Nanobody designs against a pyridoxamine 5'-phosphate oxidase N-terminal domain-containing protein

The target was a pyridoxamine 5'-phosphate oxidase N-terminal domain-containing protein from the Terrabacteria group.

Target sequence: MTTLQEAFELARADQGLAVVATLRADGTIQSSVVNTGVLEHPVTGETVLAFVAHGKVKLANLRTRPQATTTFRRGWQWATVEGRAELAGPDDPQPWLDSERLRLLLREIFVAAGGTHDDWSEFDRVMDADRRTAVLVRPDRIYSNPVAQTSEATGT

Starting nanobody, numbered sequentially along the chain: QVQLVESGGGLVQAGGSLRLSCAASGIDFKRYFMAWYRQDPGKQRALVARITRADNTKYDDSVKGRFTISRDNAKNTVHLQMNSLKPEDTAVYYCNARWGRISLNYWGQGTQVTVSS

The predicted pose of the binder on its target:
Amino acid sequence: MTTLQEAFELARADQGLAVVATLRADGTIQSSVVNTGVLEHPVTGETVLAFVAHGKVKLANLRTRPQATTTFRRGWQWATVEGRAELAGPDDPQPWLDSERLRLLLREIFVAAGGTHDDWSEFDRVMDADRRTAVLVRPDRIYSNPVAQTSEATGT
Amino acid sequence: QVQLVESGGGLVQAGGSLRLSCAASGIDFKRYFMAWYRQDPGKQRALVARITRADNTKYDDSVKGRFTISRDNAKNTVHLQMNSLKPEDTAVYYCNARWGRISLNYWGQGTQVTVSS
Repeated sequence: MTTLQEAFELARADQGLAVVATLRADGTIQSSVVNTGVLEHPVTGETVLAFVAHGKVKLANLRTRPQATTTFRRGWQWATVEGRAELAGPDDPQPWLDSERLRLLLREIFVAAGGTHDDWSEFDRVMDADRRTAVLVRPDRIYSNPVAQTSEATGT
Repeated sequence: QVQLVESGGGLVQAGGSLRLSCAASGIDFKRYFMAWYRQDPGKQRALVARITRADNTKYDDSVKGRFTISRDNAKNTVHLQMNSLKPEDTAVYYCNARWGRISLNYWGQGTQVTVSS
């Protein structure tokens, strides 16, 4: 069984880059690339997949249909995380998170995604100006190609 | 001004019990994960037990079933009940408060636990 941390290892050296898929109201799929990181949920301590978003369509999808499917790849190796998104941001307030802690959470996600920054004040200013939202995905199902079986059998 | 003050350590015979306490000040205690770590001579600190804001617990396998972490948000304290103590439990135990991996991480001074055989 693939853990979230093992799935994320495929993207760790590539700034956590992954494809995330969300559902539109008409049931079609919207896909985009995000910088993801793995962290502990600030309340429950569960291991979650996180990214920072401000794309209107992605956020609108997740507000009403919280299913998020994220796929990592490195060559023929791949892993997919199906899960449920929790949003935290200025337009998605959470009772467990005030504005100061949101600012820190956005920094935590950025660093978990492999980001580095030499001016946290400027980082915070940009995140606030863009009304950036933390997306925390609780995994429901994680699967990947088998290492020994996939590299030879699929070649595709 | 953040302070974590441990108490309750000492010398105890194998099979005995101790209750470690950590009093926190200078933080909004209910918003922090609280933990106990141990440090053996010459080794890095290792997690013993952790309790989240939602009272979800995690234990090192070597102490599971013997140790219980609990918190009292009204008194700003975290406790480690240590039962069925073994000589290998001998270490300095540290209280830890953290919010994130890179932010708001505080440590106590440590308390010695010694379990004689």

All structures and binding effects here were predicted by computation, and none was measured in an experiment.

Design 1. The edit was Gly100 to Ala, in the binder's CDR3, where the glycine only brushed the target's Glu108. The modelled interaction got much weaker, and the starting design remained the parent. No reliable pose emerged for the variant. Glycine allows backbone angles that other residues disfavor, so the loop may have needed that freedom or lacked room for a methyl group.

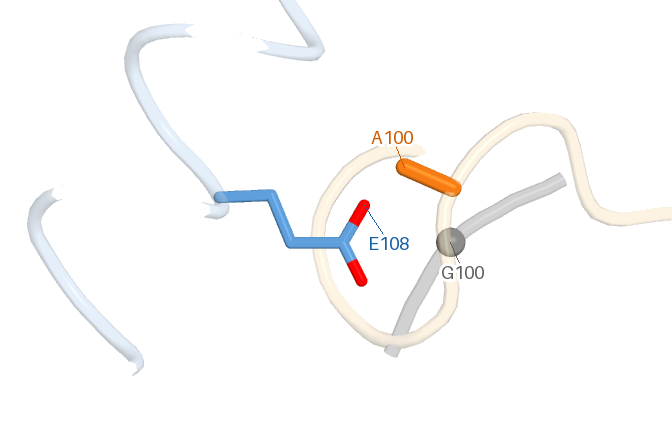
Gly100 to Ala beside the target's Glu108, with the old side chain in gray, the new one in orange and target residues in blue. Only one of the repeated predictions is pictured each time, with dashes for its possible hydrogen bonds; the text counts only contacts that most of the models share.

Design 2. In CDR1, Arg31 was changed to Leu. The arginine had formed a salt bridge with the target's Asp98 while lying close to the target's Arg101, another positive charge. Predicted affinity rose sharply, and this design became the parent. Leu31 made only a glancing contact with the target's Arg101. Relief of the charge repulsion probably outweighed the lost salt bridge.

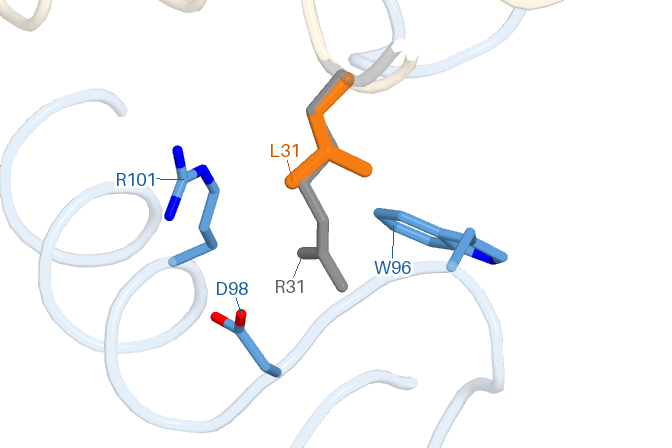
Arg31 to Leu, with the target's Trp96, Asp98 and Arg101.

Design 3. Trp99 to Phe altered a CDR3 residue that rested against Arg101, Leu104 and Leu105 on a target helix. The edit was predicted to destabilize the complex severely and was dropped. The model could not place the variant with confidence. Phenylalanine is still aromatic, but its single ring probably covered too little of the surface formed by the two leucines and the arginine's aliphatic stem.

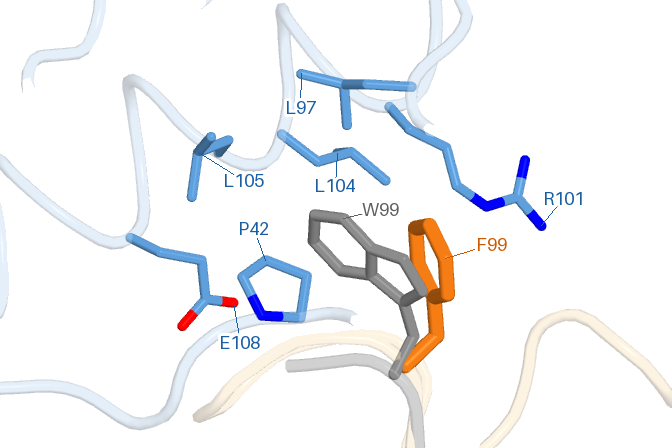
Trp99 to Phe, overlaid on the parent's pose, with the target's Pro42, Leu97, Arg101, Leu104, Leu105 and Glu108.

Design 4. The CDR2 edit Thr52 to Ser removed a methyl group from a residue packed against Thr44, in a target loop. By the model, this design was less likely to bind, so the parent was retained. Ser52 still lay against Thr44 and even gained a hydrogen bond to its backbone. The contacts did not explain the decline, although threonine's branched side chain may have filled the space better or steadied CDR2.

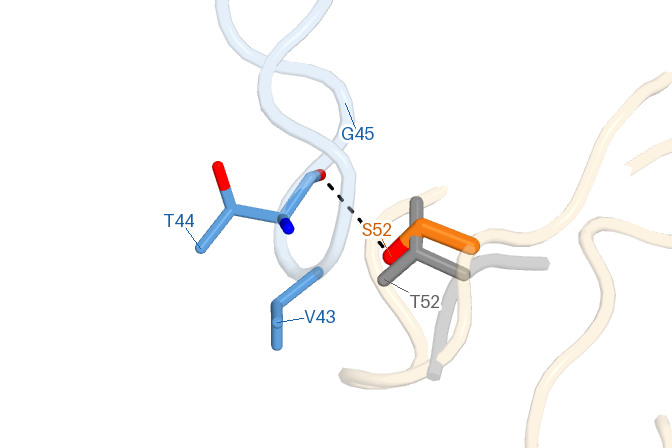
Thr52 to Ser, with the target's Val43, Thr44 and Gly45.

Design 5. Arg50, a CDR2 residue in light contact with the target's Glu40 and Gly45, was replaced with His. Predicted affinity fell steeply, and Arg50 stayed. His50 made no consistent contact with the target. Being shorter and mostly uncharged, histidine probably could not supply the attraction that arginine offered near the acidic Glu40.

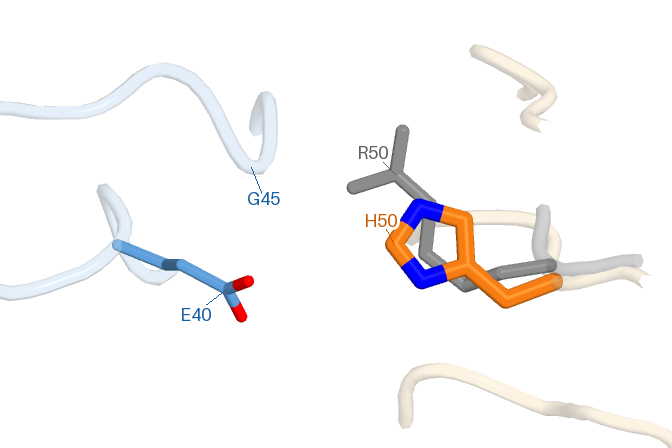
Arg50 to His, with the target's Glu40 and Gly45.

Design 6. The edit was Trp99 to Met, at the binder position facing the target's Arg101, Leu104 and Leu105. The modelled interaction weakened greatly, leaving the parent unchanged. No dependable binding geometry was found. Methionine is hydrophobic, but its thin, flexible chain was probably a poor substitute for a broad, rigid ring system.

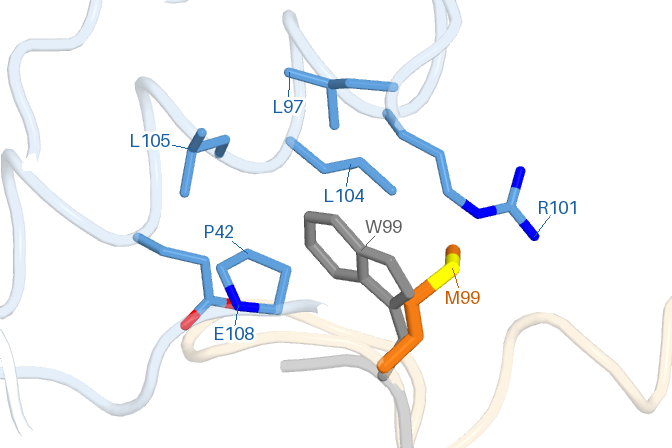
Trp99 to Met, overlaid on the parent's pose, with the target's Pro42, Leu97, Arg101, Leu104, Leu105 and Glu108.

Design 7. Phe33 to Tyr added a hydroxyl to a CDR1 ring that lay against the target's Pro42, Val43 and Gly45. This was predicted to destabilize the complex strongly, and it was not carried forward. Tyr33 merely grazed Glu40 and Gly45, and the binder's Arg98 lost its salt bridge with the target's Glu40. The hydroxyl probably did not fit where the plain ring had sat, disturbing nearby contacts as well.

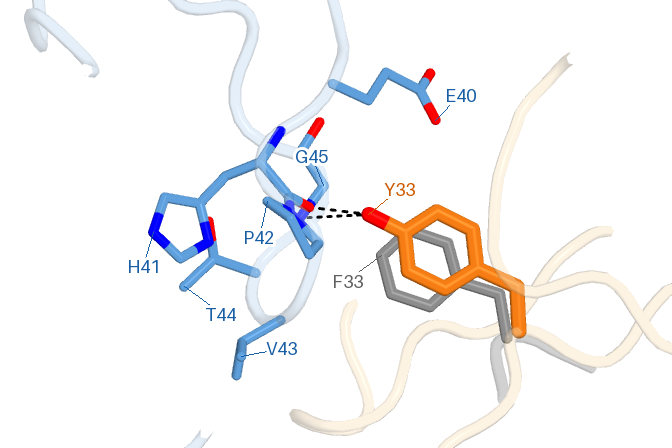
Phe33 to Tyr, with the target segment from Glu40 to Gly45.

Design 8. Trp99 was changed to Asp, exchanging the ring that covered the target's Arg101, Leu104 and Leu105 for a short acidic group. The result was far less likely to bind, by the model, and was set aside. Its placement on the target was uncertain. Any attraction to the target's Arg101 apparently could not repay the loss of nonpolar surface and the cost of putting a charge beside two leucines.

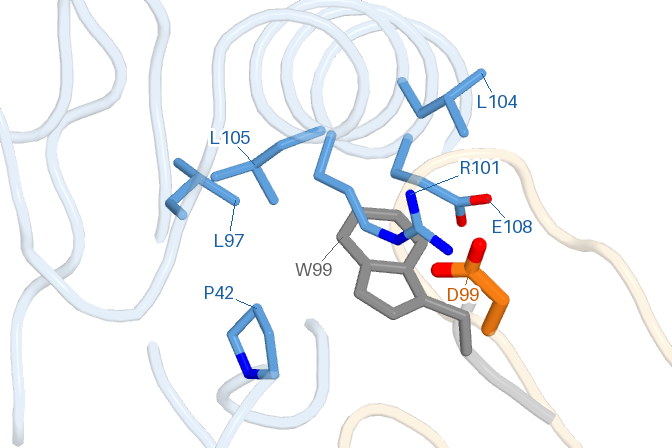
Trp99 to Asp, overlaid on the parent's pose, with the target's Pro42, Leu97, Arg101, Leu104, Leu105 and Glu108.

Design 9. In CDR3, Ile102 was replaced with Thr. The isoleucine had packed against Arg107, Glu108 and Val111 of the target helix, and its backbone had hydrogen-bonded to Glu108. A large fall in predicted affinity followed, so the parent stood. The variant had no well-defined pose. Threonine keeps the branched shape but is smaller and more polar, which suggested that hydrophobic contact around Val111 mattered.

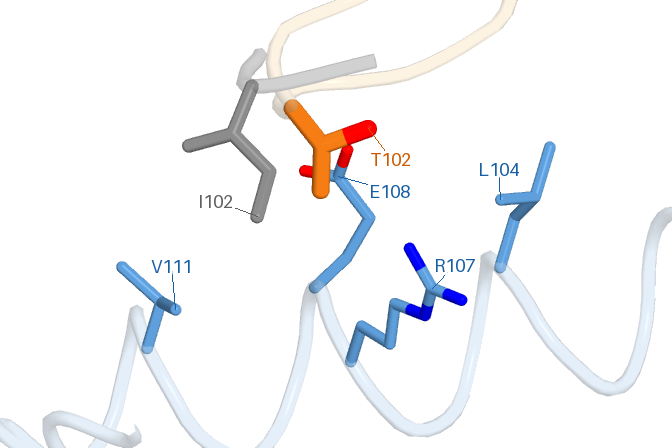
Ile102 to Thr, overlaid on the parent's pose, with the target's Leu104, Arg107, Glu108 and Val111.

Design 10. Trp99 to Ile put a branched aliphatic residue where the indole had met the target's Arg101, Leu104 and Leu105. The modelled interaction became far weaker, and the tryptophan was kept. The model did not settle on a trustworthy complex. Isoleucine suits leucine neighbors chemically, but it probably lacked the reach to span this patch.

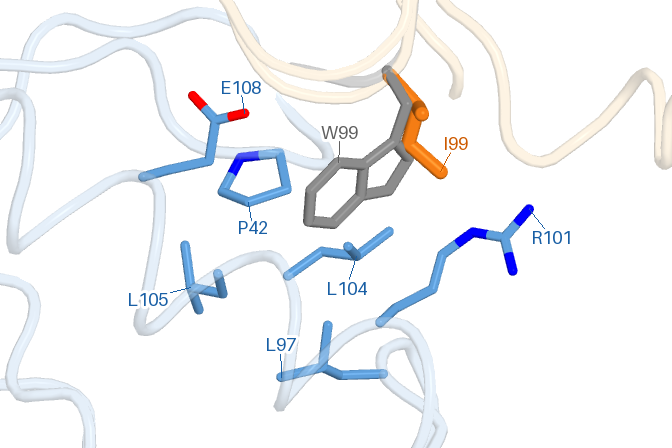
Trp99 to Ile, overlaid on the parent's pose, with the target's Pro42, Leu97, Arg101, Leu104, Leu105 and Glu108.

Design 11. The edit was Tyr32 to Gln, at a CDR1 position that made only marginal contact with the target's Arg101. It was predicted to be highly destabilizing to the complex and was discarded. No confident placement was obtained. So light a contact did not account for so large an effect, though the aromatic ring may have supported the binder's own loops.

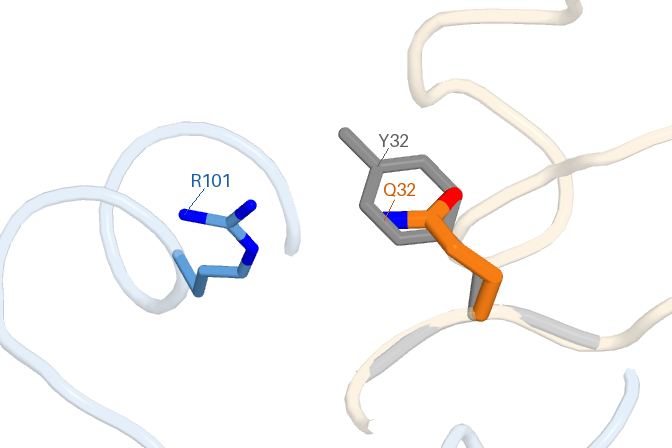
Tyr32 to Gln, overlaid on the parent's pose, with the target's Arg101.

Design 12. Phe33, whose ring sat on the target's Pro42, Val43 and Gly45, was changed to Leu. By the model, binding became much less likely, and the parent did not change. Leu33 was left with a faint contact to Glu40, and the backbone hydrogen bond between the binder's Arg53 and the target's Val43 disappeared. Together with the tyrosine result, this suggested that the loop needed phenylalanine's particular size and flat shape.

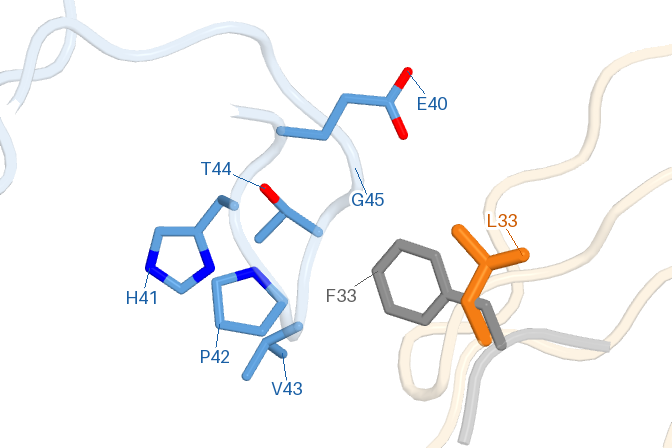
Phe33 to Leu, with the target segment from Glu40 to Gly45.

Design 13. Ile102 to Arg introduced a long, positive side chain where isoleucine had touched the target's Arg107, Glu108 and Val111, with a backbone hydrogen bond to Glu108. Predicted affinity dropped a long way, and the edit was rejected. The variant could not be reliably positioned. Although arginine might have paired with Glu108, it also brought a like charge toward Arg107 and, as with threonine, probably gave Val111 too polar a partner.

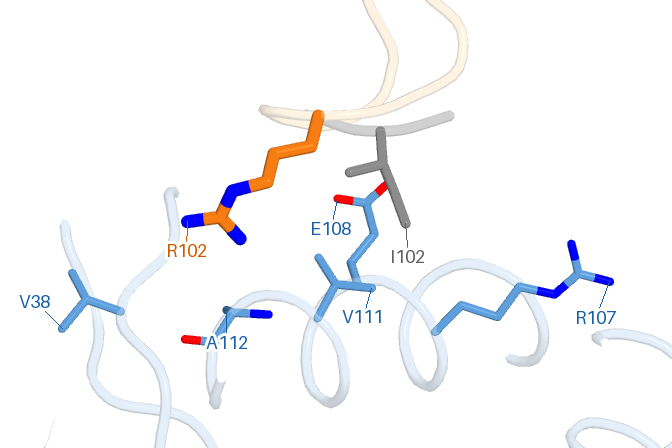
Ile102 to Arg, overlaid on the parent's pose, with the target's Val38, Arg107, Glu108, Val111 and Ala112.

Design 14. In CDR2, Arg53 was changed to Ala. The arginine had packed against the target's Val43, shared a backbone-to-backbone hydrogen bond with it, and hydrogen-bonded to the backbone of the target's Trp96. The modelled interaction got stronger, and this design, which also carried Leu31, became the parent. Ala53 kept both Val43 contacts and gave up the bond to Trp96. Elsewhere, the binder's Trp99 gained packing against the target's Pro42, while Ile102 lost its packing against the target's Arg107. Removing a long, charged side chain may have let the binder settle more snugly around the target loop.

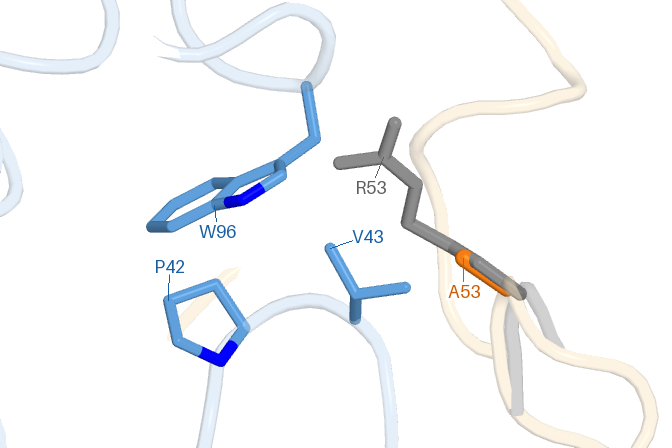
Arg53 to Ala, with the target's Pro42, Val43 and Trp96.

Design 15. Phe33 to Tyr was tried on the new parent, in which the ring still contacted the target's Pro42, Val43 and Gly45. Predicted affinity fell, and Phe33 was retained. This time Tyr33 packed against Pro42 and hydrogen-bonded to the backbone of His41 and Gly45. However, its packing on Val43 and Gly45 was gone, as was a salt bridge that the parent's Arg50 made with the target's Glu40. The new hydrogen bonds apparently did not make up for the disturbed fit.

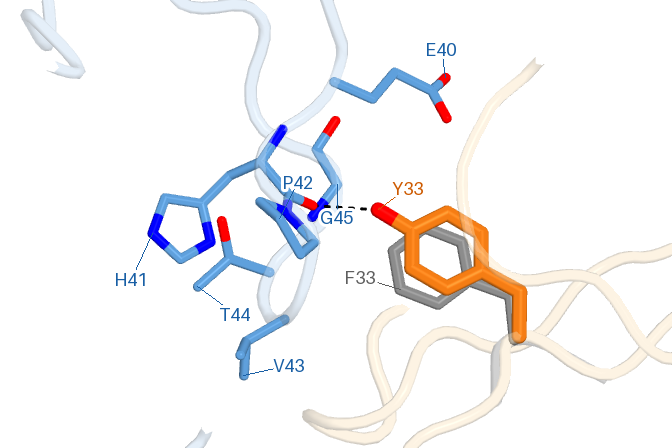
Phe33 to Tyr in the Ala53 background, with the target segment from Glu40 to Gly45.

Design 16. Trp99, now touching the target's Pro42 as well as Arg101, Leu104 and Leu105, was replaced with Leu. The edit was predicted to destabilize the complex greatly and was not kept. The model offered no convincing pose. Like every other replacement at this position, leucine was smaller than tryptophan and was probably unable to fill the space between the target's loop and helix.

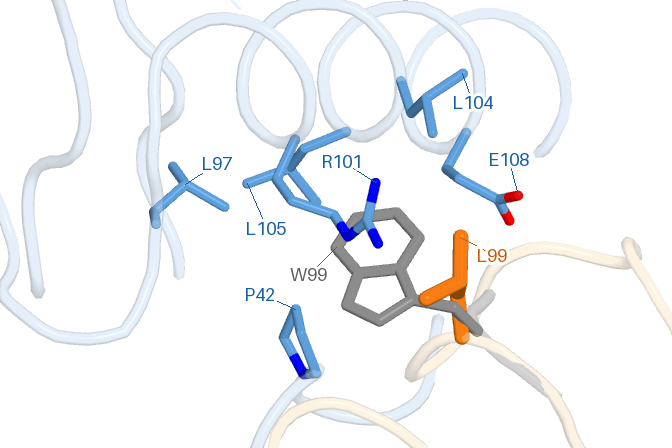
Trp99 to Leu, overlaid on the parent's pose, with the target's Pro42, Leu97, Arg101, Leu104, Leu105 and Glu108.

The best overall was design 14, which combined Arg31 to Leu with Arg53 to Ala. Its predicted affinity was far higher than that of the starting nanobody, and its interface was modelled with confidence.

Final sequence: QVQLVESGGGLVQAGGSLRLSCAASGIDFKLYFMAWYRQDPGKQRALVARITAADNTKYDDSVKGRFTISRDNAKNTVHLQMNSLKPEDTAVYYCNARWGRISLNYWGQGTQVTVSS

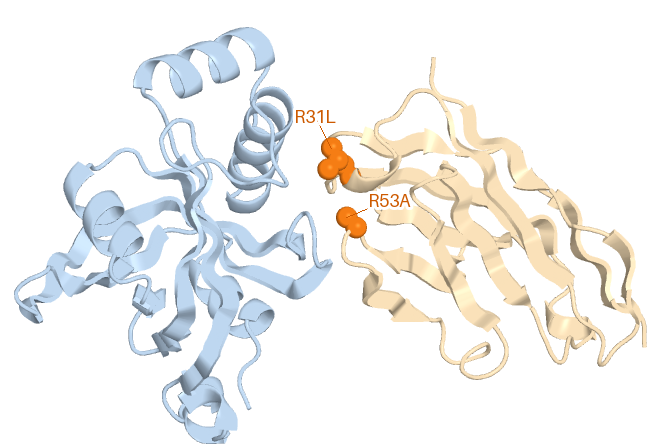
The whole final complex, with the target in pale blue, the binder in pale orange and the side chains that differ from the start as orange spheres.

The predictions favored a binder that gripped two parts of the target. Along the Glu40 to Gly45 segment, they favored the binder's Phe33 against Pro42, Val43 and Gly45, Thr52 against Thr44, and a positive Arg50 reaching Glu40. The binder's Arg98 also paired with Glu40, and CDR2 residues 52, 53, 54 and 56 hydrogen-bonded to the backbone of Val43 and Thr44.

At the target helix, the model favored the large aromatic Trp99 over Arg101, Leu104 and Leu105, a hydrophobic Ile102 beside Val111, glycine at binder position 100, and Tyr32, which ended up hydrogen-bonded to the target's Arg101. The backbone of binder residues 101 to 103 and the Ser103 side chain hydrogen-bonded to the target's Glu108, and the binder's Leu104 met the target's Leu104, although the side chains at binder positions 101, 103 and 104 were never varied.

Uncharged residues were preferred to arginine at binder positions 31 and 53, with leucine and alanine the ones tested. The predictions argued against positive charge at position 31 beside the target's Arg101, smaller residues at 99, polar or charged ones at 102, and tyrosine or leucine at 33. An extra hydrogen bond was not enough by itself to raise predicted affinity.